User: The target is a PadR family transcriptional regulator from Bacillota, and the binder is an 84-residue minibinder.

Target sequence: MQKEDYIVMILLRLLTVKDLYGYEMMEKLEILSNEYFKLKAGTLYPILHNMEELELIESYEEKADNGRMRKYYCIKNKGRKALKEKKSQWDKYVLMINNIVEGEIIYDN

Starting binder: GLSEAQKLLLLISEAIKAAGIPPADIFDPNYDYDDDPDYTLEDVYDLVADAVDDHHDDIAKVLGMTPDELDALMDRVAEEVRAQ

Backbone model:
Amino acid sequence: MQKEDYIVMILLRLLTVKDLYGYEMMEKLEILSNEYFKLKAGTLYPILHNMEELELIESYEEKADNGRMRKYYCIKNKGRKALKEKKSQWDKYVLMINNIVEGEIIYDN
Amino acid sequence: GLSEAQKLLLLISEAIKAAGIPPADIFDPNYDYDDDPDYTLEDVYDLVADAVDDHHDDIAKVLGMTPDELDALMDRVAEEVRAQ
């Protein structure tokens, strides 16, 4: 499982809760990860653009009270399917690692 | 040289940083935004505008502006970014 795959999985998970704007994604990820993930804009936005290109998410603009447009992202059905698949791949990976690290190791012969 | 859009984004990004509002390094003046279709000045603007909208009074205070003056500045920034 590559580094970008788990970032995409996490972002998709956040978007299942509600539509988010870019700054909000960075903020929520930092809080939820206890500051383990301090995702820079230069990392986040390329990932968001790729997720849009793959049709996992889409964006829309909503007008704020001050007249400025704010860009929100929402998860699409293809994104929900991708999230489920990535979660399954992650669970299998974690199980494999845990079996080696936490399990009993016996070398035959 | 920085473009007019980049100068304005730098000004506001430094105000966000001075206000102690994360993320601290929104705009990088050394980054070549013209050479990366996956991370553009429009993306930087979206992030800066989001931060300003969420922390309007604090950022206006750091800049020494009224809330209306900051709104006018943000309108000008949007115009300069679209002109790129």

Where do they meet?

Reply: The site is largely helical. Target Y21, Y23, M26, A41, G42, Y45 and P46 offer aromatic and nonpolar surface, while R68 and R70 add positive charge. The binder approaches mainly with its loops and helix 2. Every structure and binding outcome here is computed, with nothing measured.

User: What happens with Y39->F and R76->E in the binder?

Reply: Predicted affinity is about the same, so the starting sequence remains the working design. In its loop, F39 covers target A41, G42, Y45 and P46 just as tyrosine does, suggesting that the hydroxyl is dispensable. Position 76, in helix 4, has no steady contact in either form.

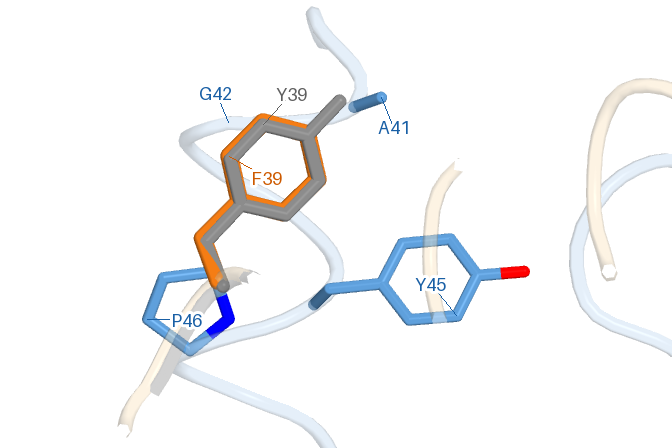
Y39->F beside target A41, G42, Y45 and P46, with the old side chain gray, the new one orange and target residues blue. These views use one predicted model apiece and draw its polar contacts as dashes; the description keeps to bonds found in a majority of the models.

User: And Y39->H with L47->I?

Reply: This mutant is a far poorer predicted binder. Binder Y39 normally lies across the patch around target G42, and L47, in helix 2, rests against target Y23, M26 and Y45. The mutant cannot be placed reliably, so there are no new contacts to show which substitution does the harm.

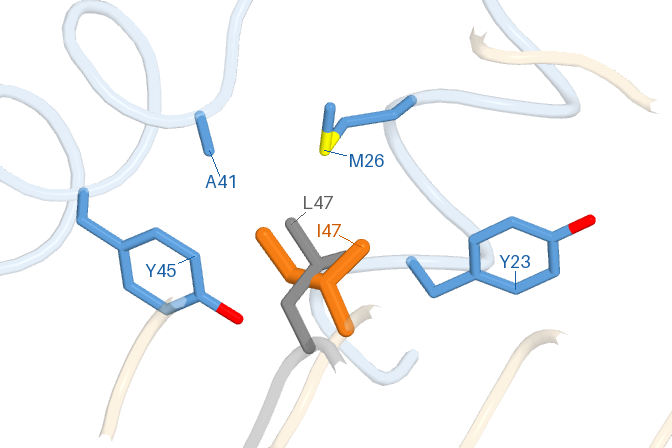
L47->I with target Y23, M26, A41 and Y45.

User: How about Y39->L and D71->R?

Reply: Predicted binding holds level, and neither is kept. L39 retains target A41 and Y45 but misses G42 and P46. Reversing the charge at 71, in helix 4, removes a salt bridge to target R68. Apparently neither that bridge nor a ring at 39 is essential.

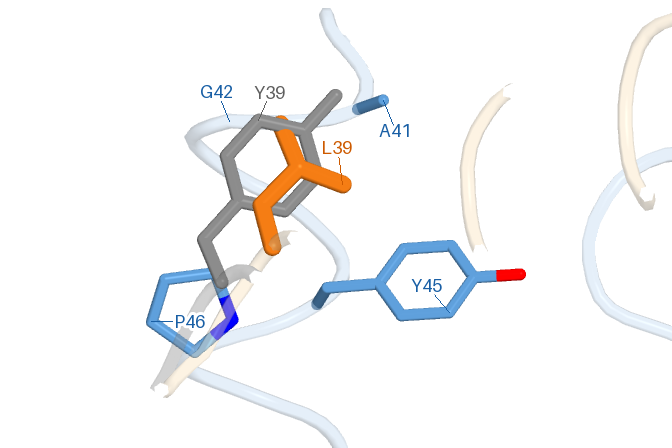
Y39->L with target A41, G42, Y45 and P46.

User: What do L47->K and D50->K do?

Reply: Predicted affinity falls sharply, and no dependable complex emerges. In the working design, D50 in helix 2 forms a salt bridge with target R70 and a hydrogen bond to the backbone of target Y23. Lysine there may repel R70, while K47 would bring charge onto the surface leucine covers.

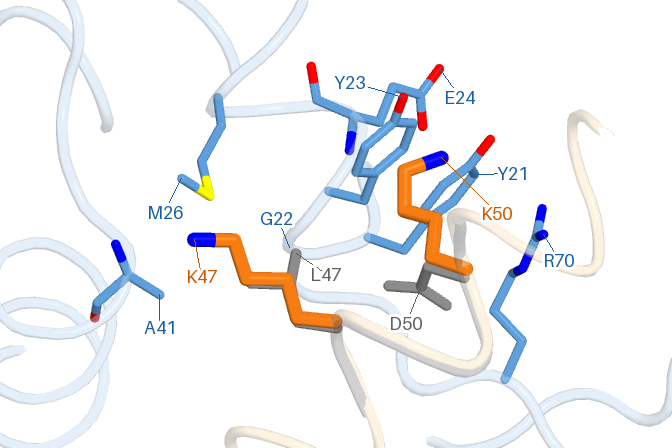
D50->K and L47->K overlaid on the earlier design's pose, with target Y21, Y23, M26 and R70.

User: What about P22->S, Y39->F and D50->N?

Reply: The modelled interface improves, and this becomes the working design. Loop residue S22 hydrogen-bonds to target E30, and binder P23 takes over P22's backbone bond to target Y23. N50 gives up the salt bridge and the bond to Y23's backbone, but still touches target Y21 and hydrogen-bonds to R70. F39 keeps the same patch. No substitution can be credited alone.

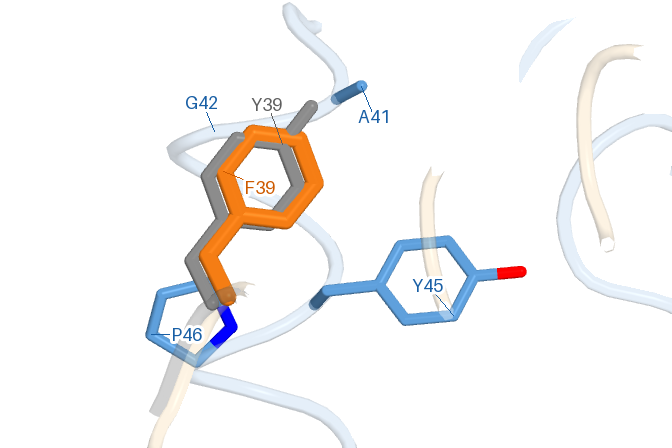
Y39->F against target A41, G42, Y45 and P46.

User: From there, N50->L and M74->I?

Reply: The mutant is predicted to bind much more weakly, and its placement is uncertain. Leucine cannot reproduce asparagine's side-chain hydrogen bonding near target R70, which is a plausible cause. M74, which leans on target R68 from helix 4, changes at the same time.

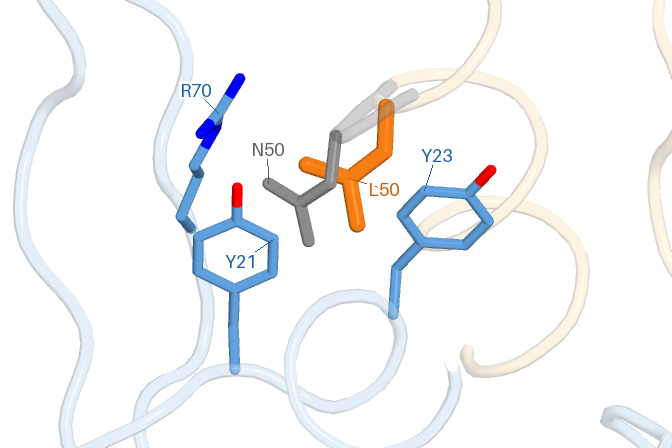
N50->L with target Y21, Y23 and R70.

User: How do I26->T, L47->D and A51->V fare?

Reply: Predicted affinity falls. D47 hydrogen-bonds to target Y45 and the backbone of Y23, but loses leucine's contact with M26 and A41. Those bonds may not repay the cost of stripping water from a carboxylate. Binder T26, in a loop, and V51, in helix 2, both touch target Y23, while S22 loses its bond to target E30.

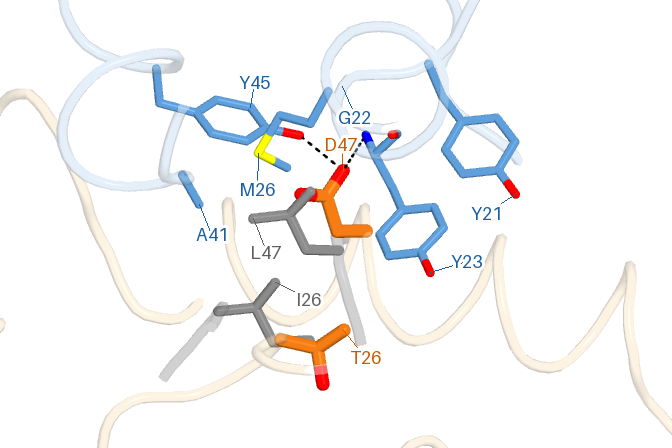
L47->D and I26->T with target G22, Y23, M26, A41 and Y45.

User: And F39->N with N50->E?

Reply: The modelled interface deteriorates badly. Of phenylalanine's target patch, the small, polar N39 reaches only G42. E50 bonds to the backbone of target Y23 but loses R70 despite its negative charge, so length seems to matter at 50. Binder D71 and M74 also let go of target R68.

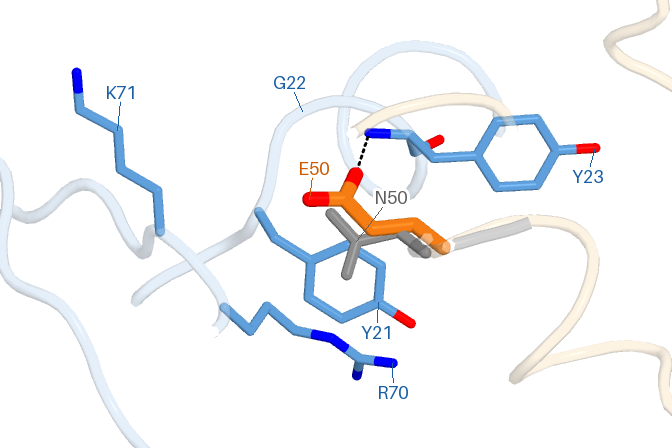
N50->E with target Y21, G22, Y23, R70 and K71.

User: What comes of D25->T, D46->E and L47->E?

Reply: They make a much poorer predicted binder. E47 bonds as D47 does and likewise abandons target M26 and A41, again suggesting that charge is costly here. Its helix neighbour E46 trades a hydrogen bond to target Y45 for one to the backbone of K71. Loop residue 25 loses its glancing contact with target K40 and A41.

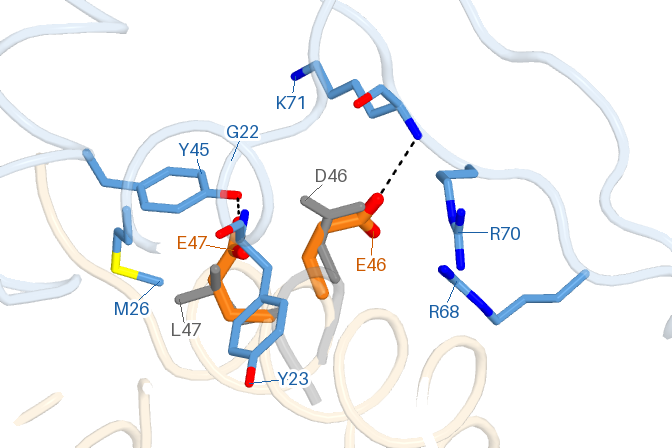
L47->E and D46->E with target Y23, M26, Y45 and K71.

User: What about F39->H, D43->Q and D54->Y?

Reply: Predicted binding is far weaker, with no trustworthy pose. Besides replacing F39, the mutant removes acids from helix 2: D43 hydrogen-bonds to target H49, and D54 bonds to target Y21 and pairs with R70. Any of these changes could be responsible.

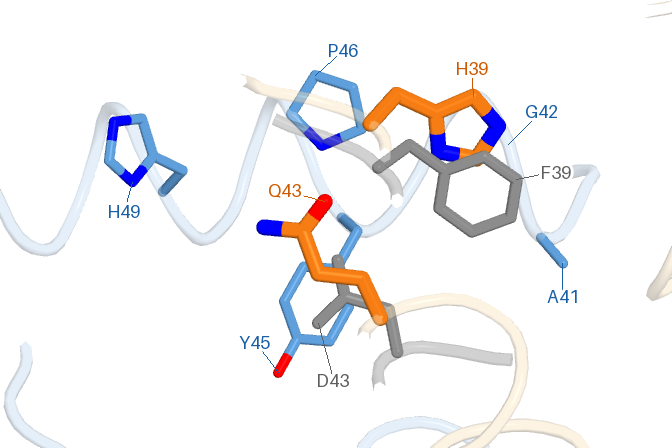
F39->H and D43->Q with target A41, G42, Y45, P46 and H49.

User: And D38->L with N50->Y?

Reply: Predicted affinity drops steeply. Loop residue L38 adds target H49 to its contact with P46, and Y50 lies against target Y21, Y23 and R70. However, the hydrogen bonds from binder 50, 43 and 46 to target R70, H49 and Y45 disappear. The added bulk may unseat helix 2's polar contacts.

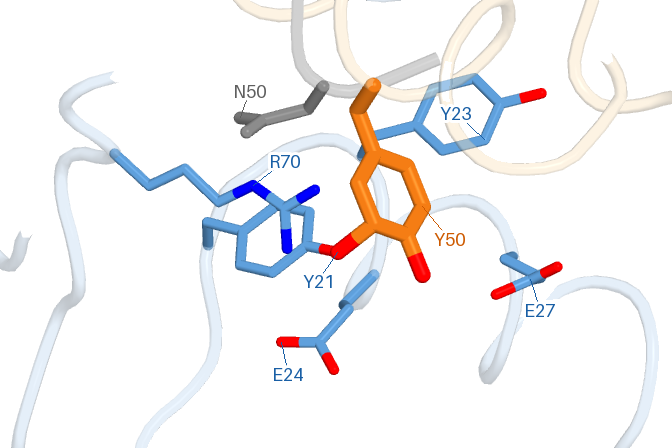
N50->Y with target Y21, Y23, E24, E27 and R70.

User: What do I16->V and L47->G do?

Reply: This mutant is predicted to bind more tightly and becomes the working design. Glycine gives up leucine's side-chain contacts and makes a backbone hydrogen bond to target Y45. Binder D25 now rests on target K40 and bonds backbone to backbone with A41, so removing bulk may let the surfaces settle closer. V16, in helix 1, lacks steady target contact, as does I16, but its contribution cannot be separated out.

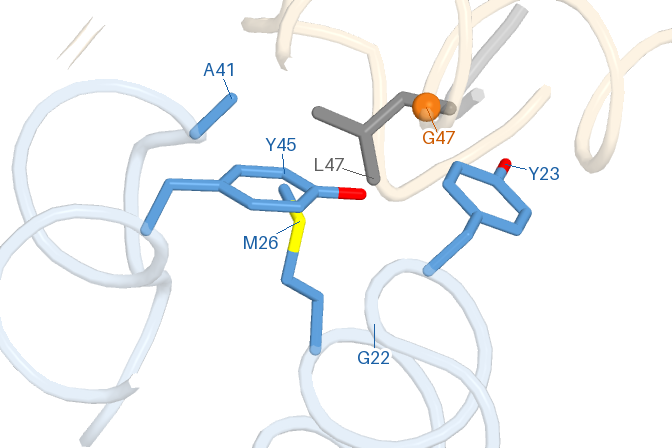
L47->G with target G22, Y23, M26, A41 and Y45.

User: How about S22->H, D38->V and Y45->D in the binder?

Reply: The result is a far poorer predicted binder that cannot be docked with confidence. In the working design, S22 bonds to target E30, D38 touches target P46, and the binder's own Y45, in helix 2, only grazes target R68. Lost contacts or a disturbed fold are both possible.

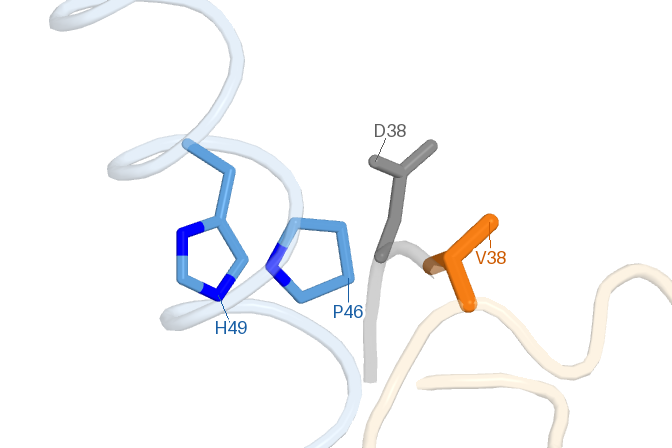
D38->V overlaid on the earlier design's pose, with target P46 and H49.

User: And I59->V with M74->I?

Reply: Predicted affinity rises, and both join the working design. I74 touches target R68 as methionine does, and neighbouring binder D75 gains a salt bridge to that arginine. Position 59, in helix 3, has no steady target contact before or after, so the pair may adjust how the helices fit together. This also points toward N50->L as the problem in the earlier mutant containing I74.

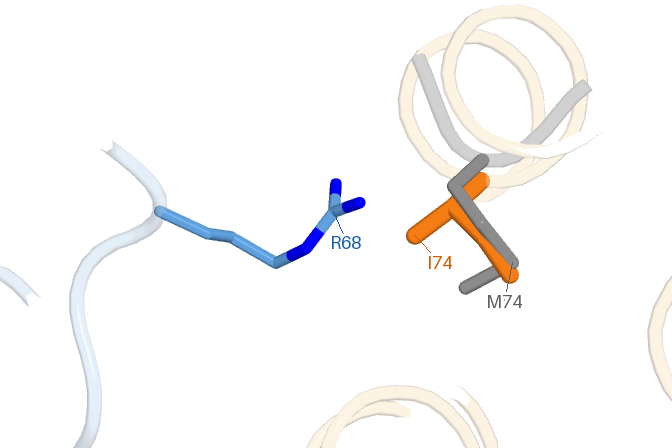
M74->I with target R68.

User: What happens with D57->E and R82->E?

Reply: Predicted binding is essentially unchanged, and the working design stands. These positions, in helices 3 and 4, make no lasting contact with the target with either the old or the new side chains.

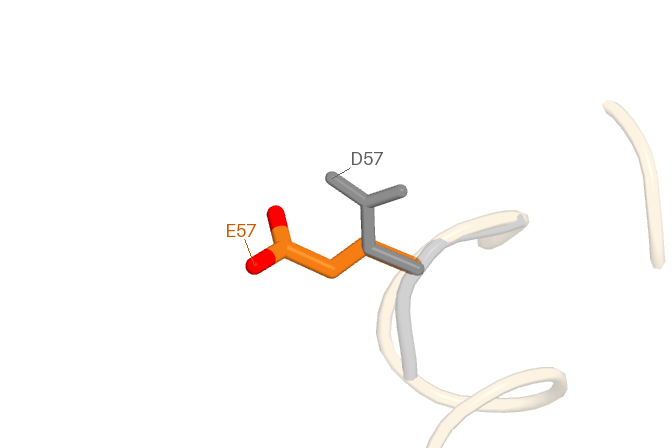
D57->E, with no target residue near enough to draw.

User: What about K17->E and Y31->H?

Reply: The mutant is a comparable predicted binder and is not carried forward. Neither 17, in helix 1, nor 31, in a loop, engages the target before or after. Elsewhere, binder D25 gains a salt bridge to target K40, while I26 loses touch with target A41.

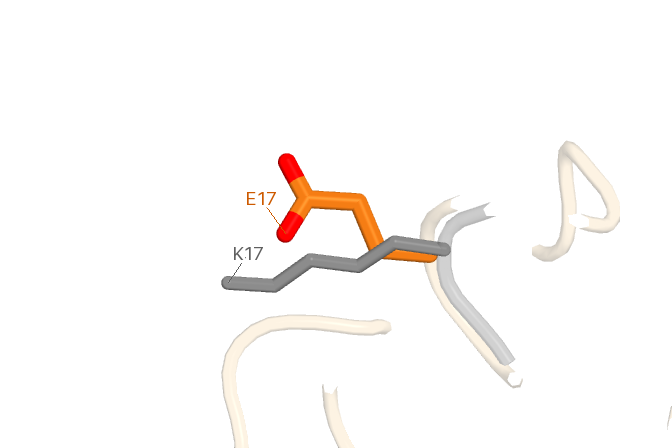
K17->E, with no target residue close enough to show.

User: How do I21->L, R76->E and R82->E fare?

Reply: The mutant is predicted to bind more weakly. Loop residue I21 brushes target Y23, whereas L21 and both glutamates have no steady contact. Each glutamate appears in an earlier neutral mutant, so I21->L or the combined charge change may be responsible. The contacts explain little here.

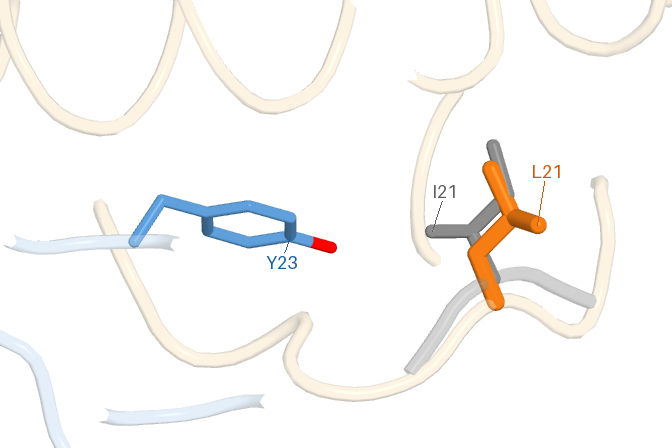
I21->L with target Y23.

User: And I21->F with N50->V?

Reply: The modelled interface deteriorates severely, leaving no reliable arrangement. Valine's side chain cannot hydrogen-bond to target R70, and its branching suits helices poorly. Phenylalanine might also crowd the loop near target Y23, so the cause is unresolved.

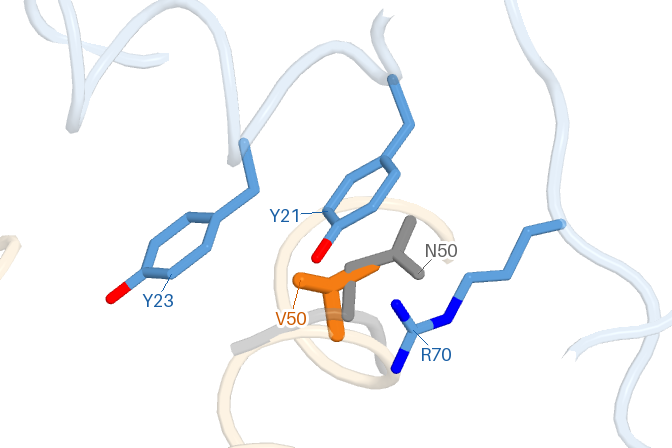
N50->V with target Y21, Y23 and R70.

User: Which design is best overall?

Reply: It is the working design carrying I16->V, P22->S, Y39->F, L47->G, D50->N, I59->V and M74->I, a far better predicted binder than the start, with a confidently modelled interface.

Final sequence: GLSEAQKLLLLISEAVKAAGISPADIFDPNYDYDDDPDFTLEDVYDGVANAVDDHHDDVAKVLGMTPDELDALIDRVAEEVRAQ

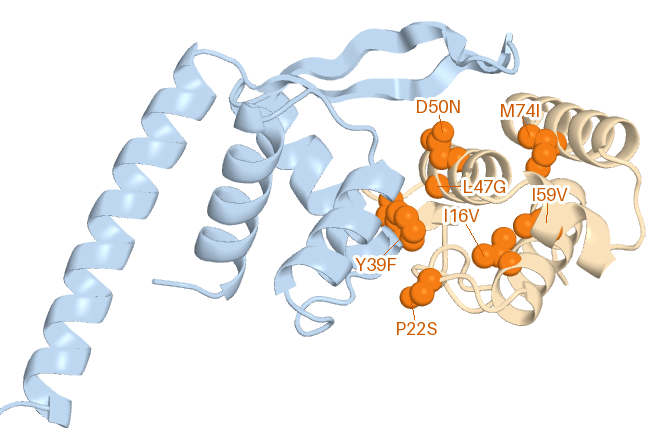
The whole final complex, with the target pale blue, the binder pale orange and side chains that differ from the start as orange spheres.

User: What does this target want from a binder?

Reply: The predictions favor a sizeable hydrophobic side chain at binder 39, over target A41, G42, Y45 and P46. Phenylalanine, tyrosine and leucine all serve. At 50 they favor a short polar residue, asparagine or aspartate, that bonds to target R70. The best design has glycine at 47, with its backbone bonded to target Y45.

Around these, binder S22 bonds to target E30, P23, I26 and A51 meet target Y23, and D25 lies along target K40 and A41. Binder aspartates 43, 46, 53 and 54 hydrogen-bond to target H49, Y45, N66 and Y21, respectively. Acids also complement the target's arginines: D54 pairs with R70, and D53, D71 and D75 with R68, which binder I74 touches too.

The mutants predicted to bind more weakly warn against histidine or asparagine at 39, charge at 47, and long or nonpolar side chains at 50, and suggest caution in replacing I21. Every mutant combines substitutions, so these preferences are inferred from recurring patterns.